# Questions and answers on a minibinder for an HMA domain

How can a small helical protein hold a surface that mixes greasy patches, an exposed aromatic ring and charges of both signs? Nonpolar side chains need nonpolar partners, while each charge needs an opposite charge or water. The target is an HMA domain-containing protein from Bacillota, and the binder is a 78-residue minibinder. Everything said here about structure or binding comes from computer prediction; nothing has been measured.

Target sequence: MKIIVNVAMKQDDIIKTVEAVEGLEAKFIEKKGLKLYFEVNESQKDPAAYVKKVLKAVPQYGALYYAVENVK

Starting binder sequence: QSLKEIAKEAVDKVEGTSVPEDIKRAFYEVADSGSLREYRRQFRKLSDIVDYYAENEKYFDEGAANAYIMIKDALQNQ

Predicted starting complex, target first:
Amino acid sequence: MKIIVNVAMKQDDIIKTVEAVEGLEAKFIEKKGLKLYFEVNESQKDPAAYVKKVLKAVPQYGALYYAVENVK
Amino acid sequence: QSLKEIAKEAVDKVEGTSVPEDIKRAFYEVADSGSLREYRRQFRKLSDIVDYYAENEKYFDEGAANAYIMIKDALQNQ
Repeated sequence: MKIIVNVAMKQDDIIKTVEAVEGLEAKFIEKKGLKLYFEVNESQKDPAAYVKKVLKAVPQYGALYYAVENVK
Repeated sequence: QSLKEIAKEAVDKVEGTSVPEDIKRAFYEVADSGSLREYRRQFRKLSDIVDYYAENEKYFDEGAANAYIMIKDALQNQ
């Protein structure tokens, strides 16, 4: 299953952060403009909400605007 | 902070940029929406335009990108 992280800044750093999320087995697929696509396992019922929670916990991203969504 | 207030902030951000007028107009149409259903419909139109420019430009204006993402996040929280 896939998720999209929408963000304008720090995209390379965010890719590393998302791929490091424990239990998610996230793998970066591609960037399309503001959208970072990841393949994720099915361990999380709502992986987008989980990733958003992880990003909110990173102090270095406190000034960033981002949105995370599930892809069906 | 209400969806209406967030959309107005987004318009303020995009007004300070040199993005094409069709992008600015799409933001205005989102901000002028009168219901959640209308916000979502107008946002889909804005999203199509932003995706086109963001995918075809080496650099998409960060202010406009942030304004777009602000509304996207706000709509997800409804």

On the target, Lys32, Lys35 and Lys52 supply positive charge and Glu69 negative charge, while Leu34, Ala67 and Tyr65 offer nonpolar or aromatic surface. The binder meets them mainly with helices 3 and 4. The starting design is the first parent, and each mutant is compared with the parent of its moment.

## Helices 3 and 4 against the strands

What happens when three helix 4 residues change together, p.Tyr68Asn, p.Ile69Ala and p.Lys72His? In the parent, binder Tyr68 lies against target Leu34. Ile69 touches Asn6, Val7, Tyr65 and Tyr66, and Lys72 touches Asn6 and Ala67 and forms a salt bridge with Glu69.

Result: This mutant is a much poorer predicted binder, and the parent stays. The model does not settle on a placement for the new side chains. Losing nonpolar bulk at 68 and 69 probably hurts, but the three mutations cannot be separated.

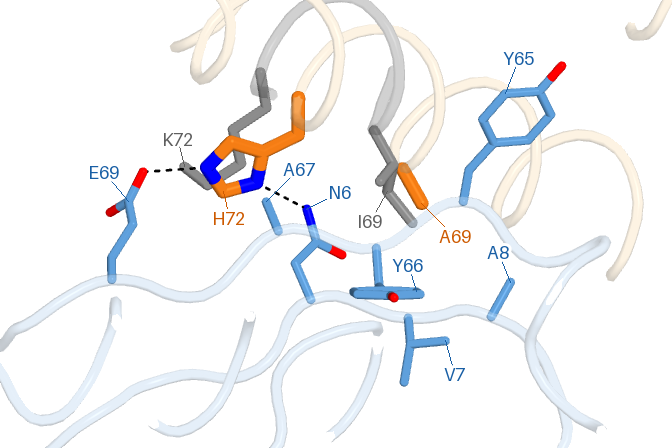
Close-up of p.Ile69Ala and p.Lys72His near target Asn6, Tyr65, Ala67 and Glu69, with the old side chains gray, the new ones orange and the target's residues blue. The close-ups each come from a single predicted structure, whose polar contacts are dashed; the text follows the consensus of the predictions, so the two can differ.

Can a nonpolar residue serve at position 76, near the end of helix 4? The mutation is p.Gln76Leu. The parent's Gln76 side chain hydrogen-bonds to the backbone of target Val68.

Result: The predicted effect is positive, and Leu76 is carried into the new parent. Leu76 gives up that hydrogen bond and rests against Glu69. Elsewhere, binder Lys13 gains a hydrogen bond to Tyr65, and Lys72 gains one to Asn6 while coming close to the like-charged Lys35. Perhaps leucine is easier to bury here than a polar glutamine.

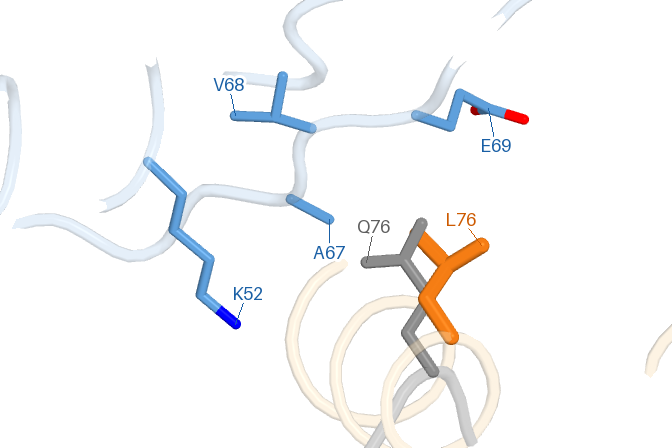
Close-up of p.Gln76Leu near target Lys52, Ala67, Val68 and Glu69.

Does the charge at position 48 of helix 3 matter? The mutation is p.Asp48Arg, and the parent's Asp48 has no steady contact with the target.

Result: The mutant is predicted to bind about as well as the parent, which is kept. Arg48 finds no steady contact either, so a neutral result is unsurprising.

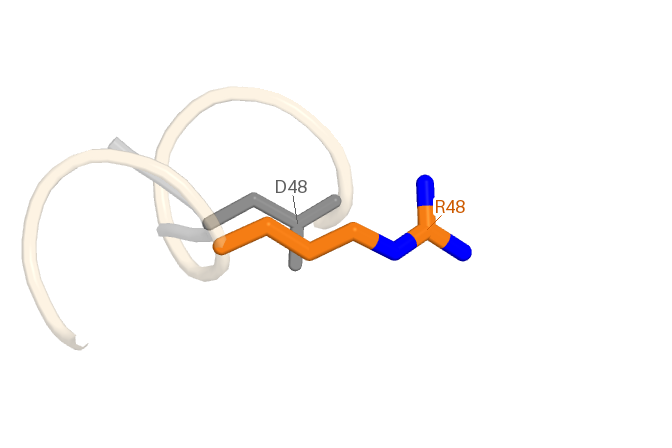
Close-up of p.Asp48Arg, with no target residue close enough to be drawn.

What if charges are reversed on helix 4 while helix 3 gains an aromatic ring? This mutant combines p.Ala54Tyr, p.Lys72Glu and p.Asp73Lys. Ala54 only grazes target Gly33 and Leu34. Lys72 pairs with Glu69, hydrogen-bonds to Asn6 and touches Ala67, and Asp73 pairs with Lys52 and also touches Ala67.

Result: The combination is predicted to weaken binding greatly, so the parent is unchanged. No reliable position emerges for the new side chains. The two reversals would set like charges against Glu69 and Lys52, a likely penalty, though Tyr54 may share the blame.

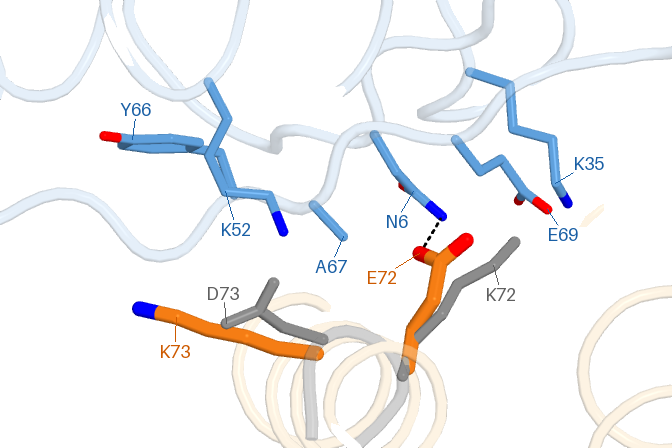
Close-up of p.Lys72Glu and p.Asp73Lys near target Asn6, Lys35, Lys52, Ala67 and Glu69.

Could a large aromatic residue replace the acid at position 73? The mutation is p.Asp73Trp, at the site that pairs with target Lys52 and touches Ala67.

Result: A much poorer predicted binder results, and the parent remains. Trp73 lies against Tyr65, while binder Lys13 and Asn66 lose their contacts with that same tyrosine. The lost negative charge opposite Lys52 probably contributes.

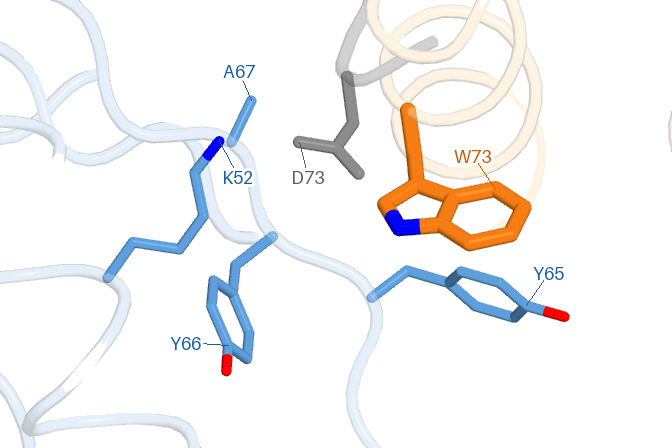
Close-up of p.Asp73Trp near target Lys52, Tyr65, Tyr66 and Ala67.

## Helix 3 and the surface around Leu34

Is there room for a long, charged side chain at position 54? The mutation is p.Ala54Arg, replacing a small helix 3 residue that lightly touches target Gly33 and Leu34.

Result: The predicted effect is strongly negative, and the parent stands. Arg54 has no dependable modelled position. Its positive charge may be unwelcome in a stretch that includes Lys32 and Lys35.

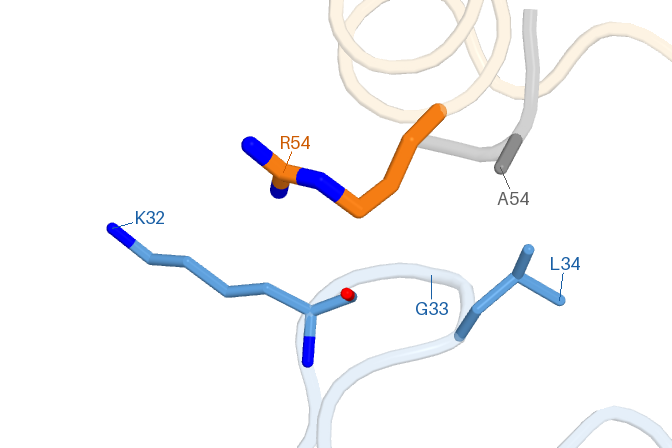
Close-up of p.Ala54Arg laid onto the parent's pose, near target Lys32, Gly33 and Leu34.

How do the acids of helix 3 and a methionine of helix 4 respond to joint change? The mutations are p.Asp51Lys, p.Glu55Asp and p.Met70Gly. In the parent, Asp51 forms a salt bridge with target Lys35, Glu55 lies against Lys32, and Met70 lies against Tyr65.

Result: This mutant is predicted to bind far more weakly, and none of its mutations is kept. The new residues cannot be placed with confidence. Lysine at 51 would face Lys35 with the same charge, a plausible cause, but the other two mutations are not isolated.

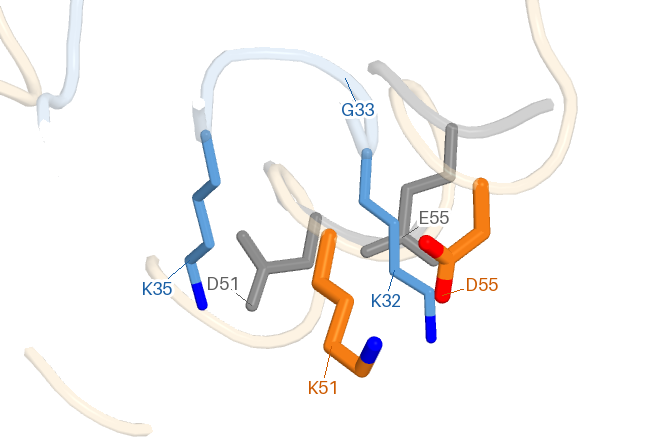
Close-up of p.Asp51Lys and p.Glu55Asp laid onto the parent's pose, near target Lys32, Gly33 and Lys35.

Does position 72 need its charge? The mutation is p.Lys72Leu. The parent's Lys72 bonds to Asn6 and Glu69 and touches Ala67, but it also sits near Lys35.

Result: The predicted binding is essentially unchanged, and the parent keeps its lysine. Leu72 touches Asn6, Ala67 and Glu69. Nonpolar contact, along with relief from Lys35, may offset the lost salt bridge.

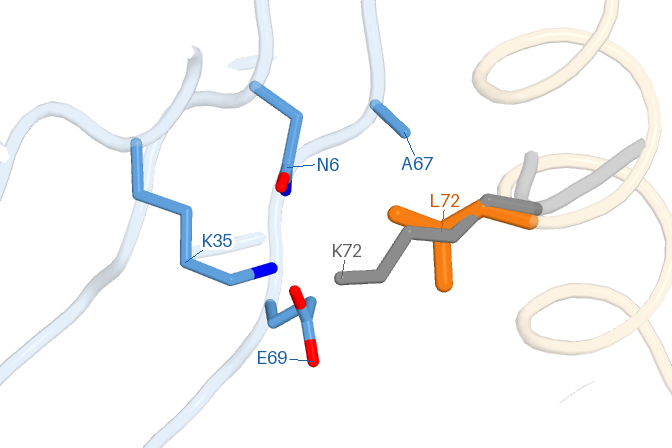
Close-up of p.Lys72Leu near target Asn6, Lys35, Ala67 and Glu69.

Would a polar residue be accepted at position 65? The mutation is p.Ala65Asn, on helix 4, where the parent's alanine lies against target Leu34.

Result: The mutant is a far poorer predicted binder, and Ala65 stays. Asn65 has no clear modelled position. A polar amide is probably a bad match for a leucine.

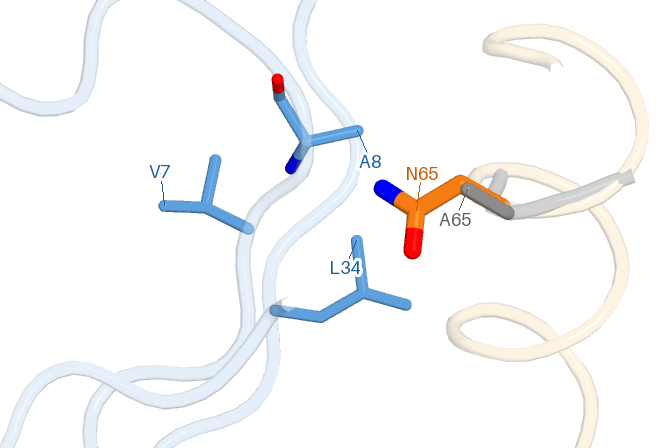
Close-up of p.Ala65Asn laid onto the parent's pose, near target Val7, Ala8 and Leu34.

What does added bulk do at three places at once? The mutations are p.Ala54Val, p.Ala65Tyr and p.Asn66Leu. Ala54 grazes Gly33 and Leu34, Ala65 touches Leu34, and Asn66 lies against Tyr65.

Result: Binding is predicted to weaken greatly, and the parent is retained. The model leaves the new side chains unresolved. Crowding is a reasonable suspicion, but no single mutation can be held responsible.

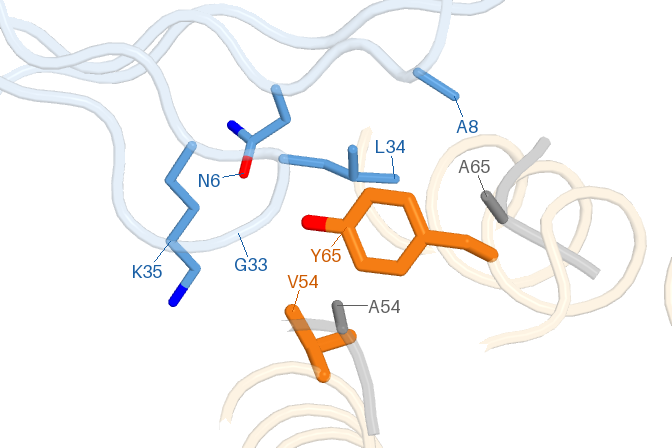
Close-up of p.Ala54Val and p.Ala65Tyr near target Asn6, Ala8, Gly33, Leu34 and Lys35.

## Position 72 and its neighbours

Can a shorter nonpolar side chain do the work at position 72? The mutation is p.Lys72Val, replacing the lysine that reaches Asn6, Ala67 and Glu69.

Result: The predicted effect is strongly negative, and the parent stays. Val72 touches only Ala67. Tyr68 gains a hydrogen bond to target Lys35, but Lys13 loses its bond to Tyr65 and Asp73 its contact with Ala67. Valine is probably too short to reach what leucine reaches.

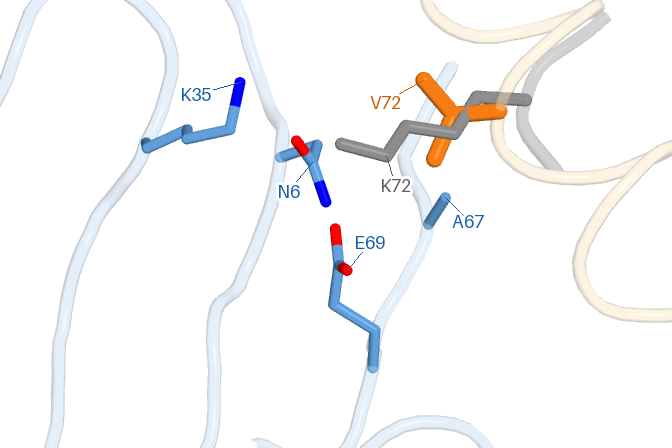
Close-up of p.Lys72Val near target Asn6, Lys35, Ala67 and Glu69.

How does leucine at 72 fare alongside changes elsewhere? This mutant carries p.Lys13Met, p.Pro20Ala and p.Lys72Leu. Lys13, on helix 1, touches and hydrogen-bonds to Tyr65. Pro20, in a loop, has no steady target contact, and Lys72 has the contacts described above.

Result: This is a better predicted binder, and all three mutations enter the new parent. Met13 still lies against Tyr65, Ala20 touches nothing steadily, and Leu72 meets Asn6, Ala67 and Glu69. Since p.Lys72Leu alone was neutral, the gain seems to need one or both of the others, perhaps through methionine's nonpolar match to the tyrosine ring.

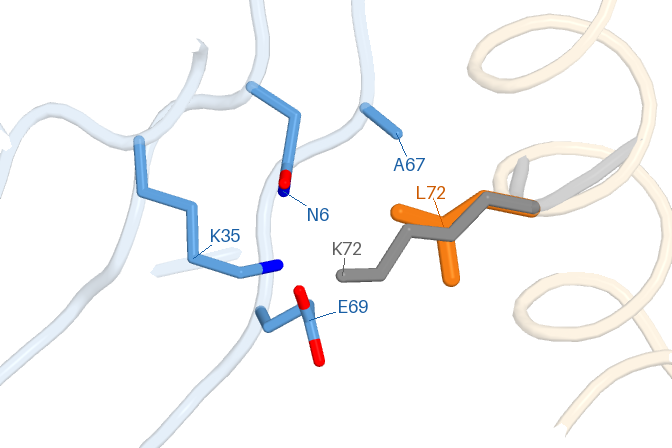
Close-up of p.Lys72Leu near target Asn6, Lys35, Ala67 and Glu69.

Do aromatic rings suit this face of helix 4? The mutations are p.Ile69Tyr, p.Leu72Phe and p.Asn77Tyr. Ile69 touches Asn6, Val7, Tyr65 and Tyr66, Leu72 touches Asn6, Ala67 and Glu69, and Asn77 hydrogen-bonds to Lys52.

Result: The mutant is predicted to bind much more weakly, leaving the parent in place. None of the three rings has a trustworthy placement. Their added size may not fit, but the individual effects remain unknown.

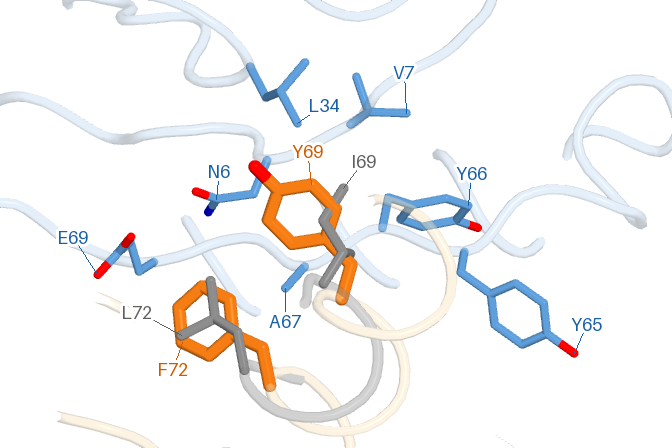
Close-up of p.Ile69Tyr and p.Leu72Phe near target Asn6, Val7, Tyr65, Tyr66, Ala67 and Glu69.

What if phenylalanine at 72 comes with polar changes nearby? The mutations are p.Asn66Arg, p.Met70Ser and p.Leu72Phe. Asn66 and Met70 both lie against Tyr65, and Leu72 keeps its three contacts.

Result: A much poorer predicted binder again, so the parent is unchanged. The new contacts cannot be read with confidence. Serine offers Tyr65 less nonpolar surface than methionine, which may matter, but the mutations are not separated.

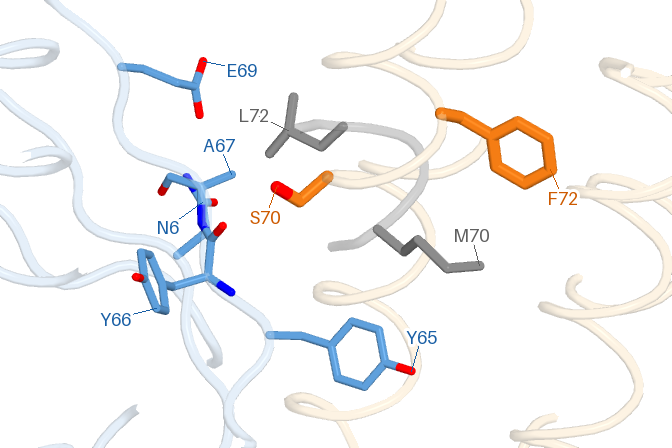
Close-up of p.Met70Ser and p.Leu72Phe laid onto the parent's pose, near target Asn6, Tyr65, Tyr66, Ala67 and Glu69.

## Positions 65, 66 and 72 on helix 4

Can position 65 take a long, charged residue? The mutation is p.Ala65Arg, at the alanine that lies against target Leu34.

Result: The predicted effect is strongly negative, and alanine is kept. Arg65 touches Ala8 and Leu34, and Ile69 gains contact with Leu34. Yet Glu55 loses Lys32, and Asn77 loses its hydrogen bond to Lys52. A bulky charge probably suits this nonpolar spot poorly.

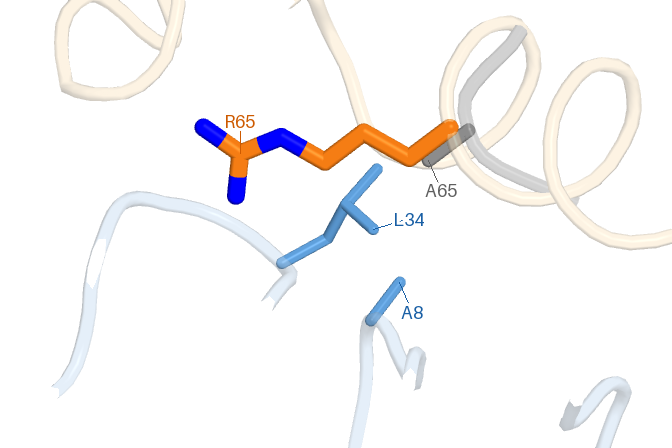
Close-up of p.Ala65Arg near target Ala8 and Leu34.

How does the Tyr65 contact respond to an acid on one side and a large ring on the other? The mutations are p.Glu9Val, p.Met13Glu and p.Asn66Trp. Glu9 has no steady contact, while Met13 and Asn66 both lie against Tyr65.

Result: Binding is predicted to weaken greatly, and the parent stands. The model gives no firm position for the new residues. Replacing nonpolar Met13 with an acid is a likely cost, though not an isolated one.

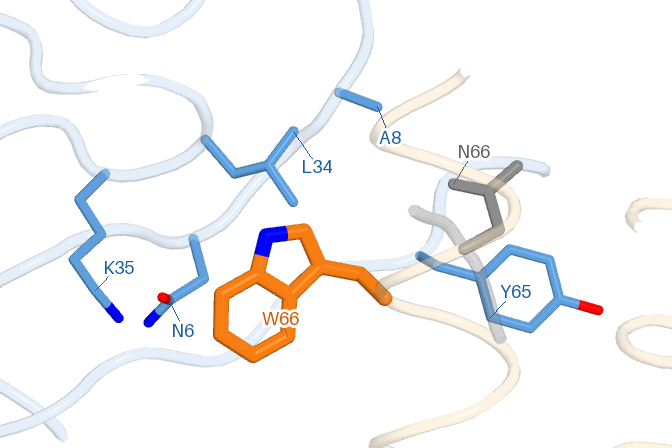
Close-up of p.Asn66Trp laid onto the parent's pose, near target Asn6, Ala8, Leu34, Lys35 and Tyr65.

Can two large rings work together with a lysine restored at 72? The mutations are p.Glu62Tyr, p.Ala65Trp and p.Leu72Lys. Glu62 touches Met9, Ala65 touches Leu34, and Leu72 touches Asn6, Ala67 and Glu69.

Result: This mutant is a far poorer predicted binder, and the parent stays. Tyr62 meets Ala8 and Met9, Trp65 meets Asn6 and Leu34, and Lys72 regains its salt bridge with Glu69. However, Glu55 loses Lys32, Tyr68 loses Leu34 and Ile69 loses Val7. The rings may crowd their neighbours, though the mutations are not separated.

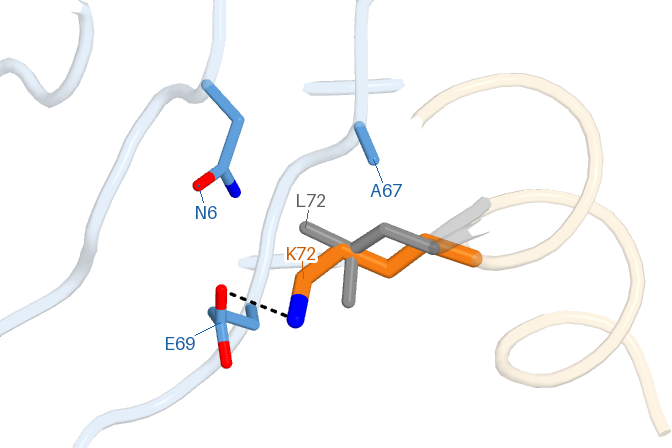
Close-up of p.Leu72Lys near target Asn6, Ala67 and Glu69.

Would a ring alone at position 66 make more of Tyr65? The mutation is p.Asn66Phe, replacing the asparagine that lies against it.

Result: The mutant is a poorer predicted binder, and Asn66 remains. Phe66 touches Ala8, Met9 and Tyr65, more than before, but Asp73 loses Ala67 and Asn77 loses its hydrogen bond to Lys52. The larger side chain may cost more in its surroundings than it adds.

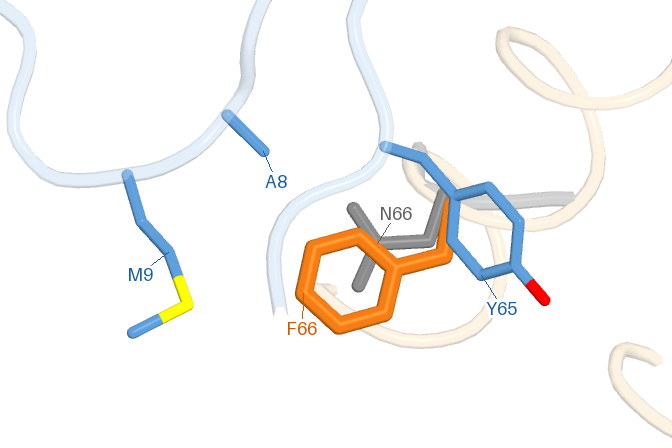
Close-up of p.Asn66Phe near target Ala8, Met9 and Tyr65.

Does tyrosine at 72 combine nonpolar contact with a polar one? The mutation is p.Leu72Tyr, at the leucine touching Asn6, Ala67 and Glu69.

Result: It is predicted to weaken binding, and Leu72 stays. Tyr72 keeps all three contacts and adds a hydrogen bond to Glu69, while Tyr68 gains one to Lys35. Asn77 loses its bond to Lys52. These contacts do not clearly explain the decline.

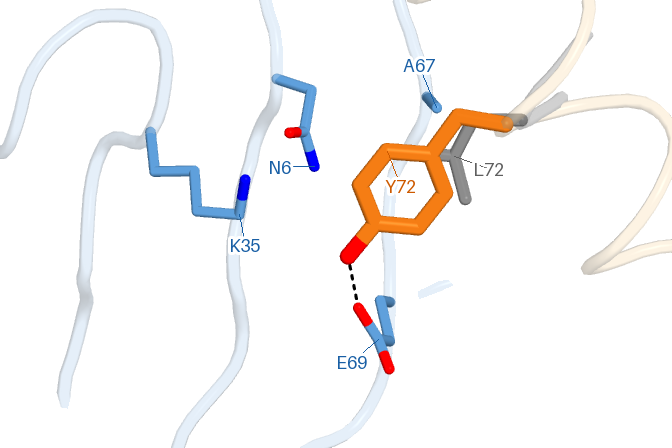
Close-up of p.Leu72Tyr near target Asn6, Lys35, Ala67 and Glu69.

## What this target wants from a binder

The best design is the last parent, which carries p.Lys13Met, p.Pro20Ala, p.Lys72Leu and p.Gln76Leu. It is a far better predicted binder than the starting design.

Final binder sequence: QSLKEIAKEAVDMVEGTSVAEDIKRAFYEVADSGSLREYRRQFRKLSDIVDYYAENEKYFDEGAANAYIMILDALLNQ

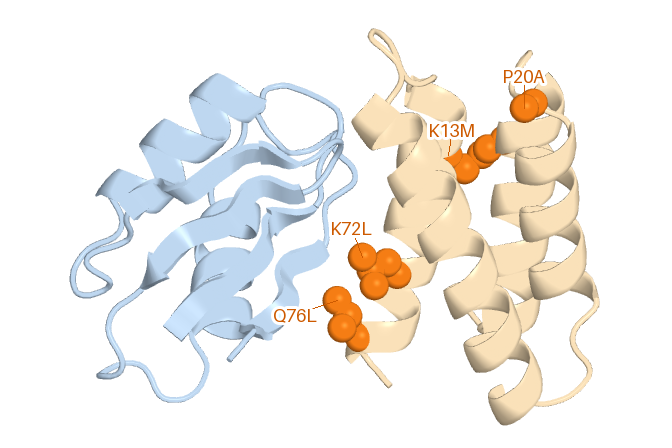
The whole final complex, with the target pale blue, the binder pale orange and the side chains that differ from the start shown as orange spheres.

The predictions favor a helix 4 that is nonpolar where it meets Ala67 and Tyr65 and charged where it meets Lys52. At 72, leucine is the safest choice: lysine is about equal in a direct swap, while valine and tyrosine are poorer. Phenylalanine and glutamate there appear only in failed combinations. Leucine is favored over glutamine at 76. Methionine at 13 belongs to a successful group, so its own share is unproven.

Small residues are favored near Leu34. Alanine at 65 outranks asparagine and arginine, and alanine at 54 outranks arginine; larger rings at either site fail only in company. At 66, asparagine is favored over phenylalanine.

Charge should complement the target. Asp73 opposite Lys52 is worth keeping, since tryptophan there is much poorer, and Asp51 opposite Lys35 is a sensible pairing, though it is tested only within a group. Ile69, Tyr68 and Met70 supply nonpolar contact, but their separate importance is likewise unsettled. Position 48, away from the target, tolerates arginine.

The predictions advise against polar or bulky residues at 65 and against judging a mutation by its new contacts alone: Phe66 and Tyr72 both gain contacts, yet both are poorer predicted binders.